The target was a eukaryotic KOW domain-containing protein.

Target sequence: MVKVSPIVSSSRRKSRAAHFKAPSDQRRVIMSAPLSKELREKYNVRSIPIRKDDEVTIVRGSNKGREGKITSVYRLKYVVHVERVTRDKANGQSVPLGIHPSNVVITKLKLDKDREDILARSKVGRELAANNKVTA

Starting minibinder sequence: DIIRRIIRILDRIVYIVSDILQEVIERAEESDGGDDDDEEETERIIYNLSIIITTLNRIINILEAL

Structure prediction before any mutation:
Amino acid sequence: MVKVSPIVSSSRRKSRAAHFKAPSDQRRVIMSAPLSKELREKYNVRSIPIRKDDEVTIVRGSNKGREGKITSVYRLKYVVHVERVTRDKANGQSVPLGIHPSNVVITKLKLDKDREDILARSKVGRELAANNKVTA
Amino acid sequence: DIIRRIIRILDRIVYIVSDILQEVIERAEESDGGDDDDEEETERIIYNLSIIITTLNRIINILEAL
């Protein structure tokens, strides 16, 4: 049984169209957020993939000016949820509001070994580019 | 200043697109157990809106540096 030959009992259009997959490199860019001016100067990095527990300020959209900690990162929806940033439904229930990572600025990073490695790799790459400006 | 006017227009567009994105996500969550064809179409729409927002913010950042 081969995967390109879907079962006969269900819609073949449904099986063939089951998965849209965004390129992983593009997803990483979409899920990255810029660092605040202070953090950019401290780490010499413009942006980083956003993570849970980072503190951010919303800088665009209807929630501009709100601050909070990232509570959830939803890679499939390309949004994050920010603490205390919610929308009220008609039934009175508050649900987390989906915020696009490009609409926020990271003001405080959650650091761990993986984050420090990412920051160090970005810093080295920036230094190498500057040193290699005269090379072919 | 023309550059500042362009930045304001782009900022308004980001606001509109971000609001549309949130409506699309909320609509998708409300339709619990929706058709698979609708889910794929929704995922494609969300991806395209996300790229638009990312691109617009990059353009605004470039213009602000001028």
């Amino acid at each position: 049984m081969v995967k390109v030959s879907p079962i006969v009992s269900s819609s073949r259009r449904k099986s063939r169209a089951a998965h849209f997959k965004a390129p992983s490199d593009q997803r990483r860019v979409i899920m990255s957020a810029p660092l605040s001016k202070e953090l950019r100067e401290k780490y010499n990095v413009r942006s980083i993939p956003i993570r849970k527990d980072d503190e951010v300020t919303i800088v665009r959209g209807s929630n501009k000016g709100r601050e909070g900690k990232i509570t959830s990162v939803y890679r499939l929806k390309y949004v994050v949820h920010v603490e205390r940033v919610t929308r009220d439904k008609a039934n009175g229930q508050s649900v987390p509001l989906g915020i696009h990572p490009s609409n926020v600025v990271i003001t405080k990073l959650k650091l761990d070994k993986d984050r420090e490695d990412i920051l160090a790799r970005s810093k080295v790459g920036r230094e190498l580019a500057a040193n290699n400006k005269v090379t072919a | 200043d023309i550059i500042r006017r362009i930045i304001r227009i782009l900022d308004r567009i980001v606001y509109i697109v971000s609001d549309i994105l949130q409506e699309v996500i909320e609509r998708a969550e409300e339709s619990d157990g929706g058709d698979d064809d609708d889910e794929e179409e929704t995922e494609r729409i969300i991806y395209n809106l996300s790229i638009i927002i990312t691109t617009l913010n990059r353009i605004i950042n470039i213009l602000e540096a001028l």

All structures and effects on binding described here were computed, and none has been tested by experiment.

## Trial 1

The binder's D11, which formed a salt bridge with target R60 from the first helix, was lengthened by D11E. The change was predicted to stabilize the complex and was kept. The pose shifted: E11 paired with target R46 instead, while binder Y15 and S18 settled against R60. The longer acid may have allowed a better seating of the helix.

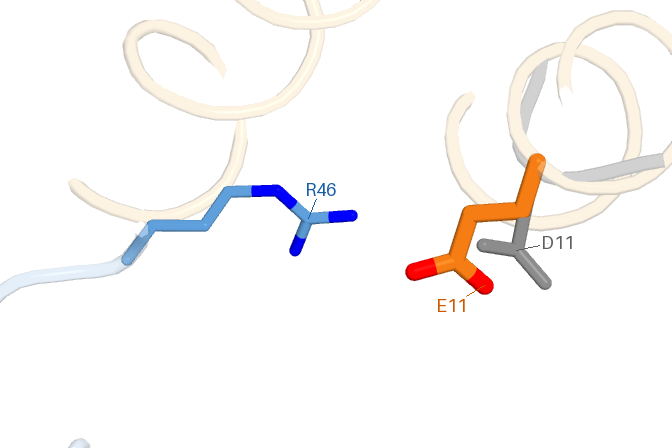
D11E beside target R46, with the old binder laid onto the new pose, the old side chain gray, the new one orange and target residues blue. Dashes in these pictures mark polar contacts in a single prediction; the text follows the consensus of the predictions, so the two can differ.

## Trial 2

I2L altered a binder residue with no lasting target contact. The score was essentially unchanged, and I2 was retained. Leucine made no steady contact either, so the target probably had little means of distinguishing the two.

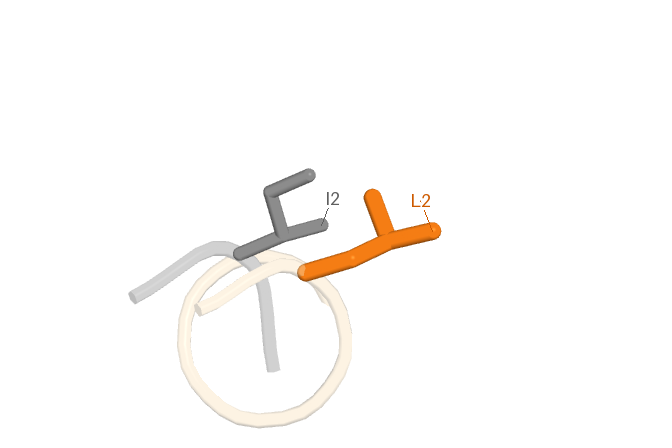
I2L, with no target residue near enough to be drawn.

## Trial 3

S18T added a methyl group to a binder serine that lay against target R60 and hydrogen-bonded to S102 and, through its backbone, N103. The variant was inferior by the score and was dropped. Threonine bonded only to N103, the pose moved, and binder L21 and Q22 lost packing contacts. A branched side chain may have fitted this polar site poorly.

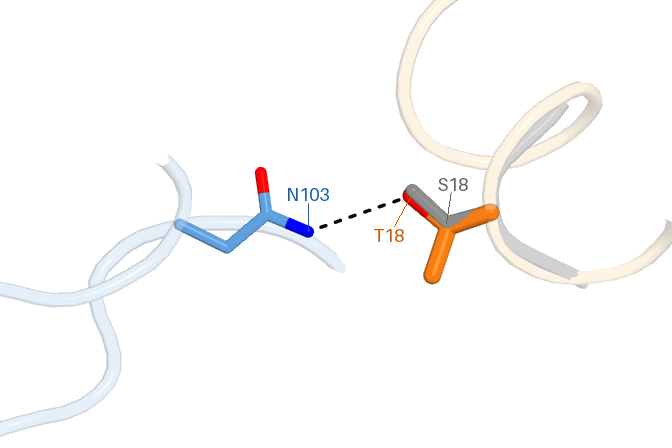
S18T and target N103, with the old binder superimposed on the new pose.

## Trial 4

I51V/T54Y changed the binder's second helix, where I51 packed against target Q26 and I30, and T54 only grazed V29 and I30. The pair was computed to be about neutral and was not adopted. Tyrosine packed against V29 and I30, whereas valine scarcely reached I30. The added packing may have been offset by this loss and others along the first helix.

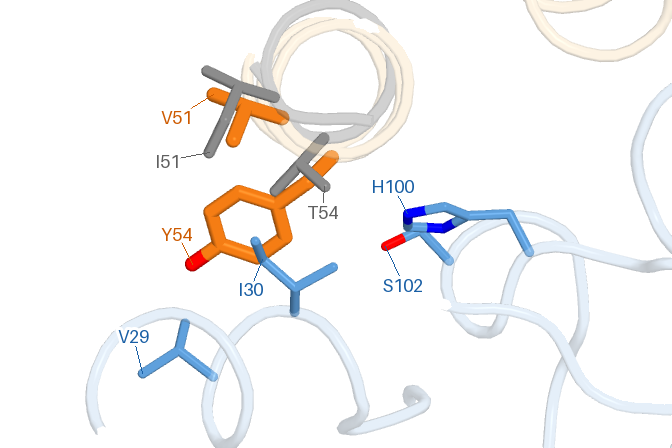
I51V/T54Y near target V29, I30, H100 and S102, with the old binder overlaid on the new pose.

## Trial 5

Q22N/E29Y/N61Q replaced three polar binder residues. Q22 hydrogen-bonded to target N103 and the backbone of G98 and H100, E29 formed a salt bridge with R87, and N61 bonded to R126. The combination was predicted to destabilize the complex and was discarded. N22 kept only the N103 bond, Y29 rested on target H81 and G98, and Q61 on R46. Losing polar partners probably mattered, although no single change could be blamed.

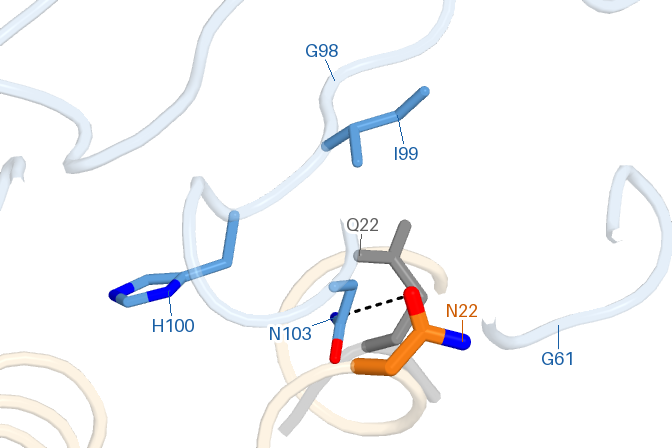
Q22N among target G61, G98, I99, H100 and N103.

## Trial 6

I46L/T54Y/N61R altered binder residues that respectively packed on target Y78, brushed V29 and I30, and hydrogen-bonded to R126. Computed to be favorable, this variant became the best design so far. In a shifted pose, L46 reached target K77 as well as Y78, Y54 covered V29, and R61 lay against P34, despite the like charge of target R60 nearby. Binder E11 also paired with R60. The gain may have come from the overall repositioning, since T54Y had brought none when combined with I51V.

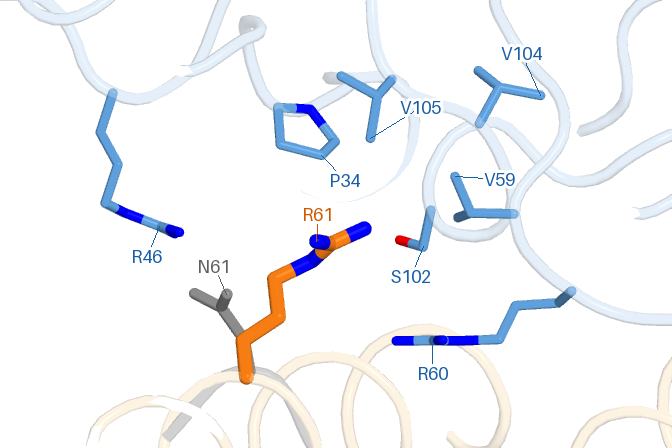
N61R near target P34, R46, R60 and S102, with the old binder laid onto the new pose.

## Trial 7

Y54F/R61K made conservative changes to binder residues resting on target V29 and P34, respectively. The result was inferior to the best design so far by the score and was set aside. F54 packed on V29 and I30, but K61 lay against target R46, and the pose shifted, breaking the bridge from binder E11 to target R60. Arginine or the tyrosine hydroxyl may have helped maintain the earlier arrangement.

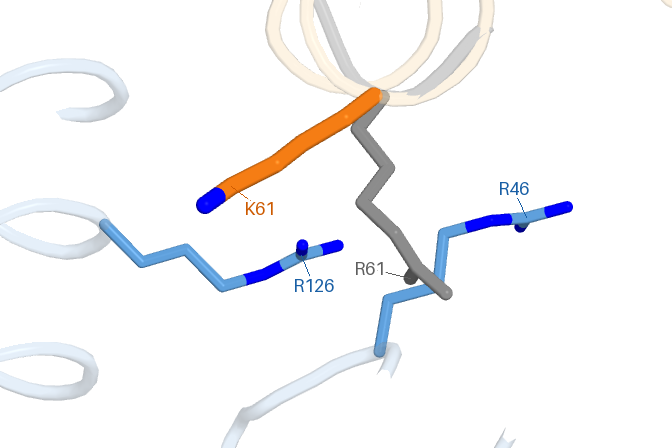
R61K with target R46 and R126, the old binder superimposed on the new pose.

## Trial 8

L46V/R61I shortened the binder side chains that touched target K77 and Y78, and target P34, respectively. The pair was computed to be unfavorable and was not kept. Valine reached only Y78, I61 packed on target R46, and binder E11 switched from R60 to R46. Reduced packing and the renewed shift in pose were both plausible causes.

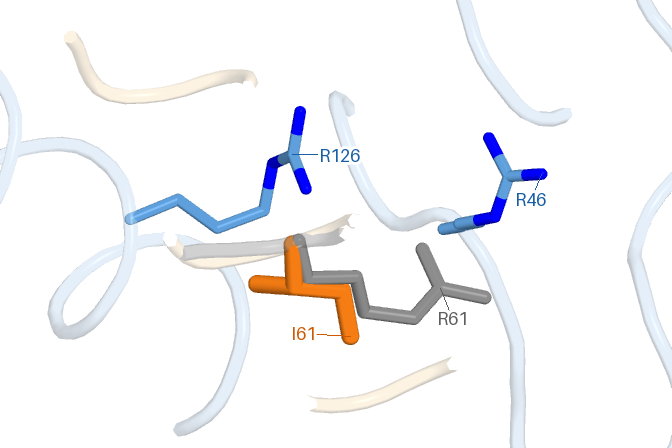
R61I with target R46 and R126, the old binder overlaid on the new pose.

## Trial 9

I60L/R61I changed neighboring binder residues that packed against target R60 and P34, respectively. These changes were predicted to destabilize the complex and were rejected. Both new side chains lay against target R46, and binder E30 lost its salt bridge to K89. Every replacement of R61 had now accompanied a decline, suggesting that arginine was useful there, although it was never changed alone.

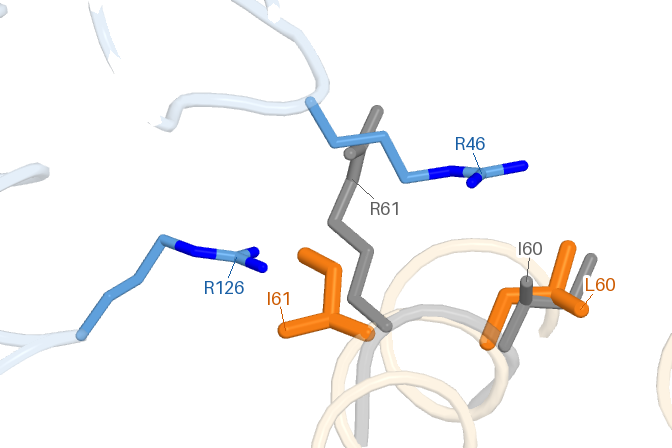
I60L/R61I near target R46 and R126.

## Trial 10

E26D/E39R shortened a binder acid that packed and paired with target R87, and reversed a charge that had no steady target partner. The variant was superior by the score and was carried forward. D26 preserved the salt bridge, and R39 still made no lasting contact. A shorter acid may have held R87 with less loss of flexibility, but the contacts offered no clear explanation.

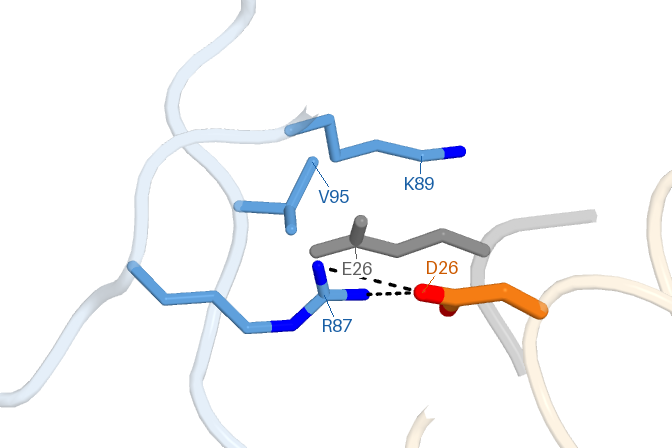
E26D beside target R87, K89 and V95.

## Trial 11

Q22I/E29Y/R44Y/S50N changed both binder helices. Q22 had touched target R87 and bonded to the G98 backbone, E29 had paired with K77, R44 had packed on F20, and S50 had lain against Y78 while bonding to H100. The set was computed to be strongly unfavorable and was abandoned. No reliable pose emerged, so new contacts could not be assigned. Disturbing several polar anchors together may have been responsible.

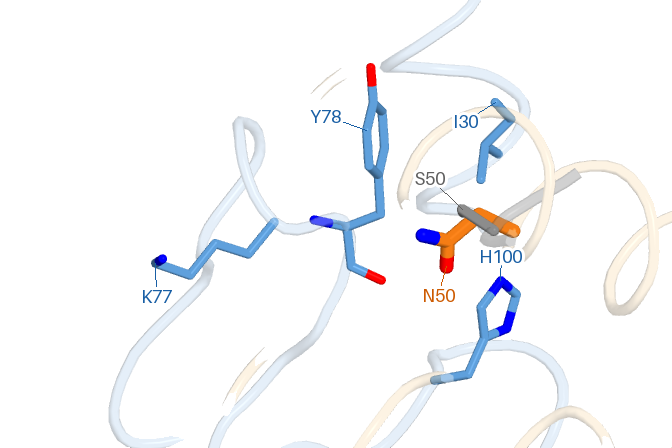
S50N with target I30, K77, Y78 and H100.

## Trial 12

I51N placed a polar group where the binder's isoleucine packed against target Q26 and I30. Predicted stability hardly moved, and isoleucine stayed. Asparagine still touched I30 and hydrogen-bonded to Q26, perhaps compensating for reduced hydrophobic contact.

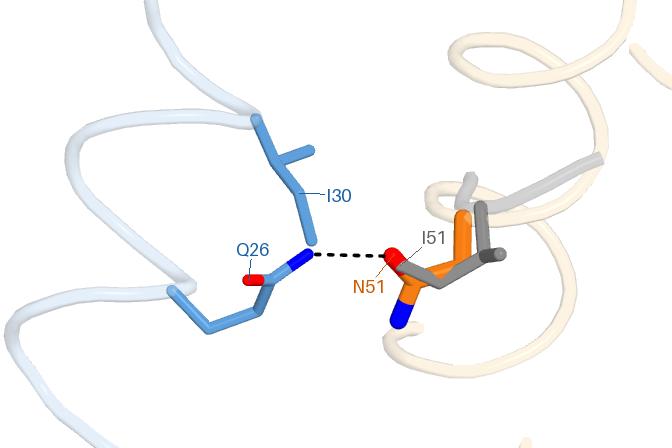
I51N beside target Q26 and I30.

## Trial 13

In Y15T/Q22N/D32E/D38E, the binder's original Y15 packed on target G61, Q22 touched R87 and bonded to the G98 backbone, and neither aspartate had a steady contact. Together the changes were predicted to stabilize the complex, giving a new best design so far. T15 hardly touched G61 and the glutamates found no partners, but N22 kept the backbone bond and added one to R87. Binder D26 also gained packing on K89, and N57 a bond to S102. This richer network may explain the gain. Q22N had made different contacts in trial 5, so its value probably depended on the pose and accompanying changes.

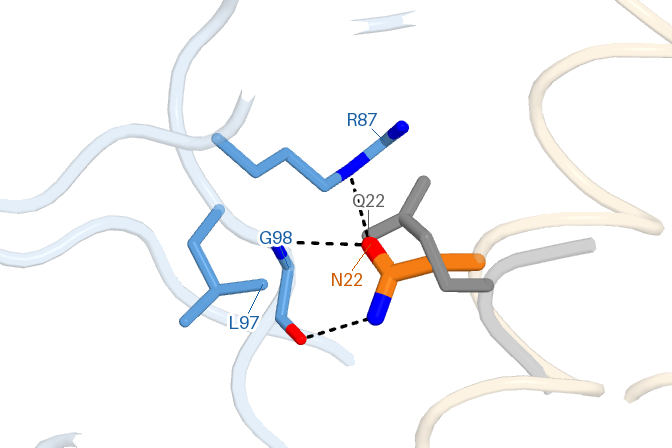
Q22N with target R87, L97 and G98.

## Trial 14

I51V, this time alone, trimmed the binder residue lying against target Q26 and I30. It was neither superior nor inferior by the score and was not retained. Valine made only marginal contact with I30, suggesting that packing here contributed little.

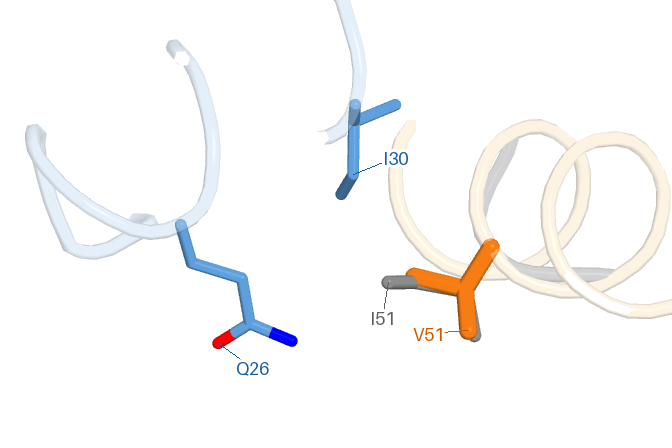
I51V beside target Q26 and I30.

## Trial 15

N22F/T42G replaced the binder asparagine that bonded to target R87 and the G98 backbone, along with a threonine lacking steady contacts. The variant was far inferior by the score and was discarded. Phenylalanine packed on R87, L97 and G98 but could form neither hydrogen bond, and binder D26 and E30 lost their contacts with K89. G42 found no partner and may also have weakened the second helix, as glycine often does.

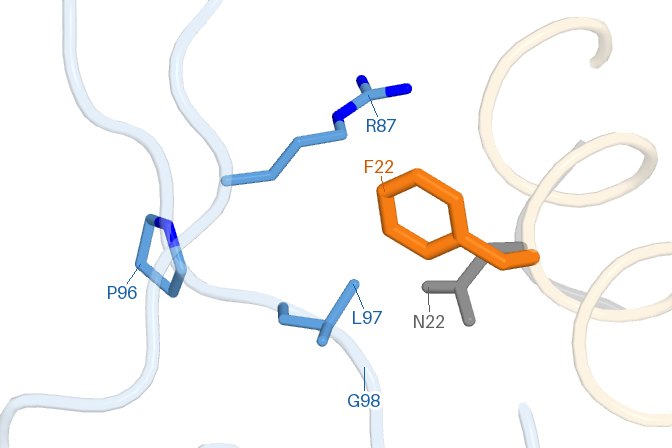
N22F among target R87, P96, L97 and G98.

## Trial 16

D26E/L46I restored two starting residues of the binder, where D26 paired with target R87 and packed on K89, and L46 rested on Y78. The reversion was predicted to destabilize the complex severely and was rejected. E26 kept the salt bridge but left K89, while I46 touched K77 and Y78. Binder N22 lost its contacts with R87, and L21 its packing on V79. These losses probably outweighed a new bridge from binder E64 to target R60, although the two changes were not separated.

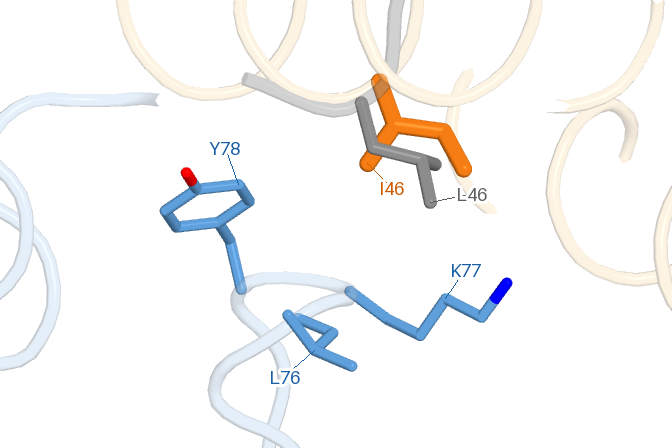
L46I beside target L76, K77 and Y78.

## The final design and the target's preferences

The best design overall came from trial 13 and carried D11E/Y15T/Q22N/E26D/D32E/D38E/E39R/I46L/T54Y/N61R. It was far superior to the start by the score, with a confidently predicted interface.

Final sequence: DIIRRIIRILERIVTIVSDILNEVIDRAEESEGGDDDEREETERILYNLSIIIYTLNRIIRILEAL

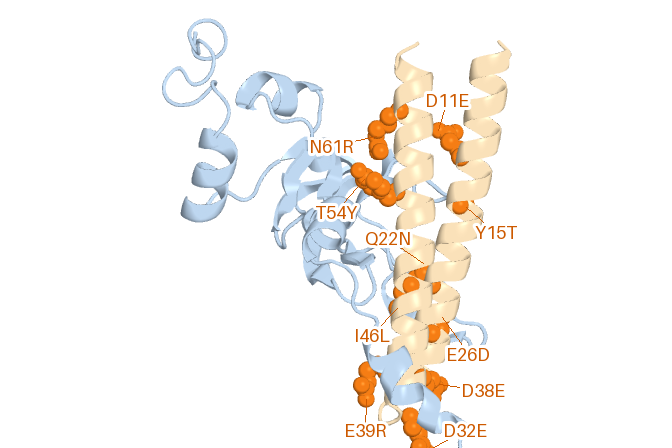
The final complex, with the target pale blue, the binder pale orange and side chains differing from the start as orange spheres.

Along the binder's first helix, the predictions favored acids facing the target's basic residues: E11 with R60, D26 with R87, E29 with K77, and E30 with K89. Small polar side chains suited the hydrogen-bonding sites, where binder S18 met target N103 and N22 linked R87 to the G98 backbone. Binder L21 and I25 supplied hydrophobic packing on target V79.

On the second helix, the favored design placed L46 against target Y78, Y47 across target F20, A22, Q26, I30 and Y78, and Y54 over V29 and I30. Binder S50 bonded to target H100, and N57 to R60, S102 and N103, although neither was tested alone, and Y47 was never varied. Binder position 51 tolerated isoleucine, valine or asparagine. Arginine appeared preferable at binder position 61, despite lacking a steady contact in the final model.

The predictions argued against threonine at binder position 18 and, with less certainty because the changes came in groups, against hydrophobic residues at 22, tyrosine at 29, glycine at 42, and a return to E26 with I46. Overall, they favored preserving the polar network around target R60, R87 and N103 over simply adding hydrophobic bulk.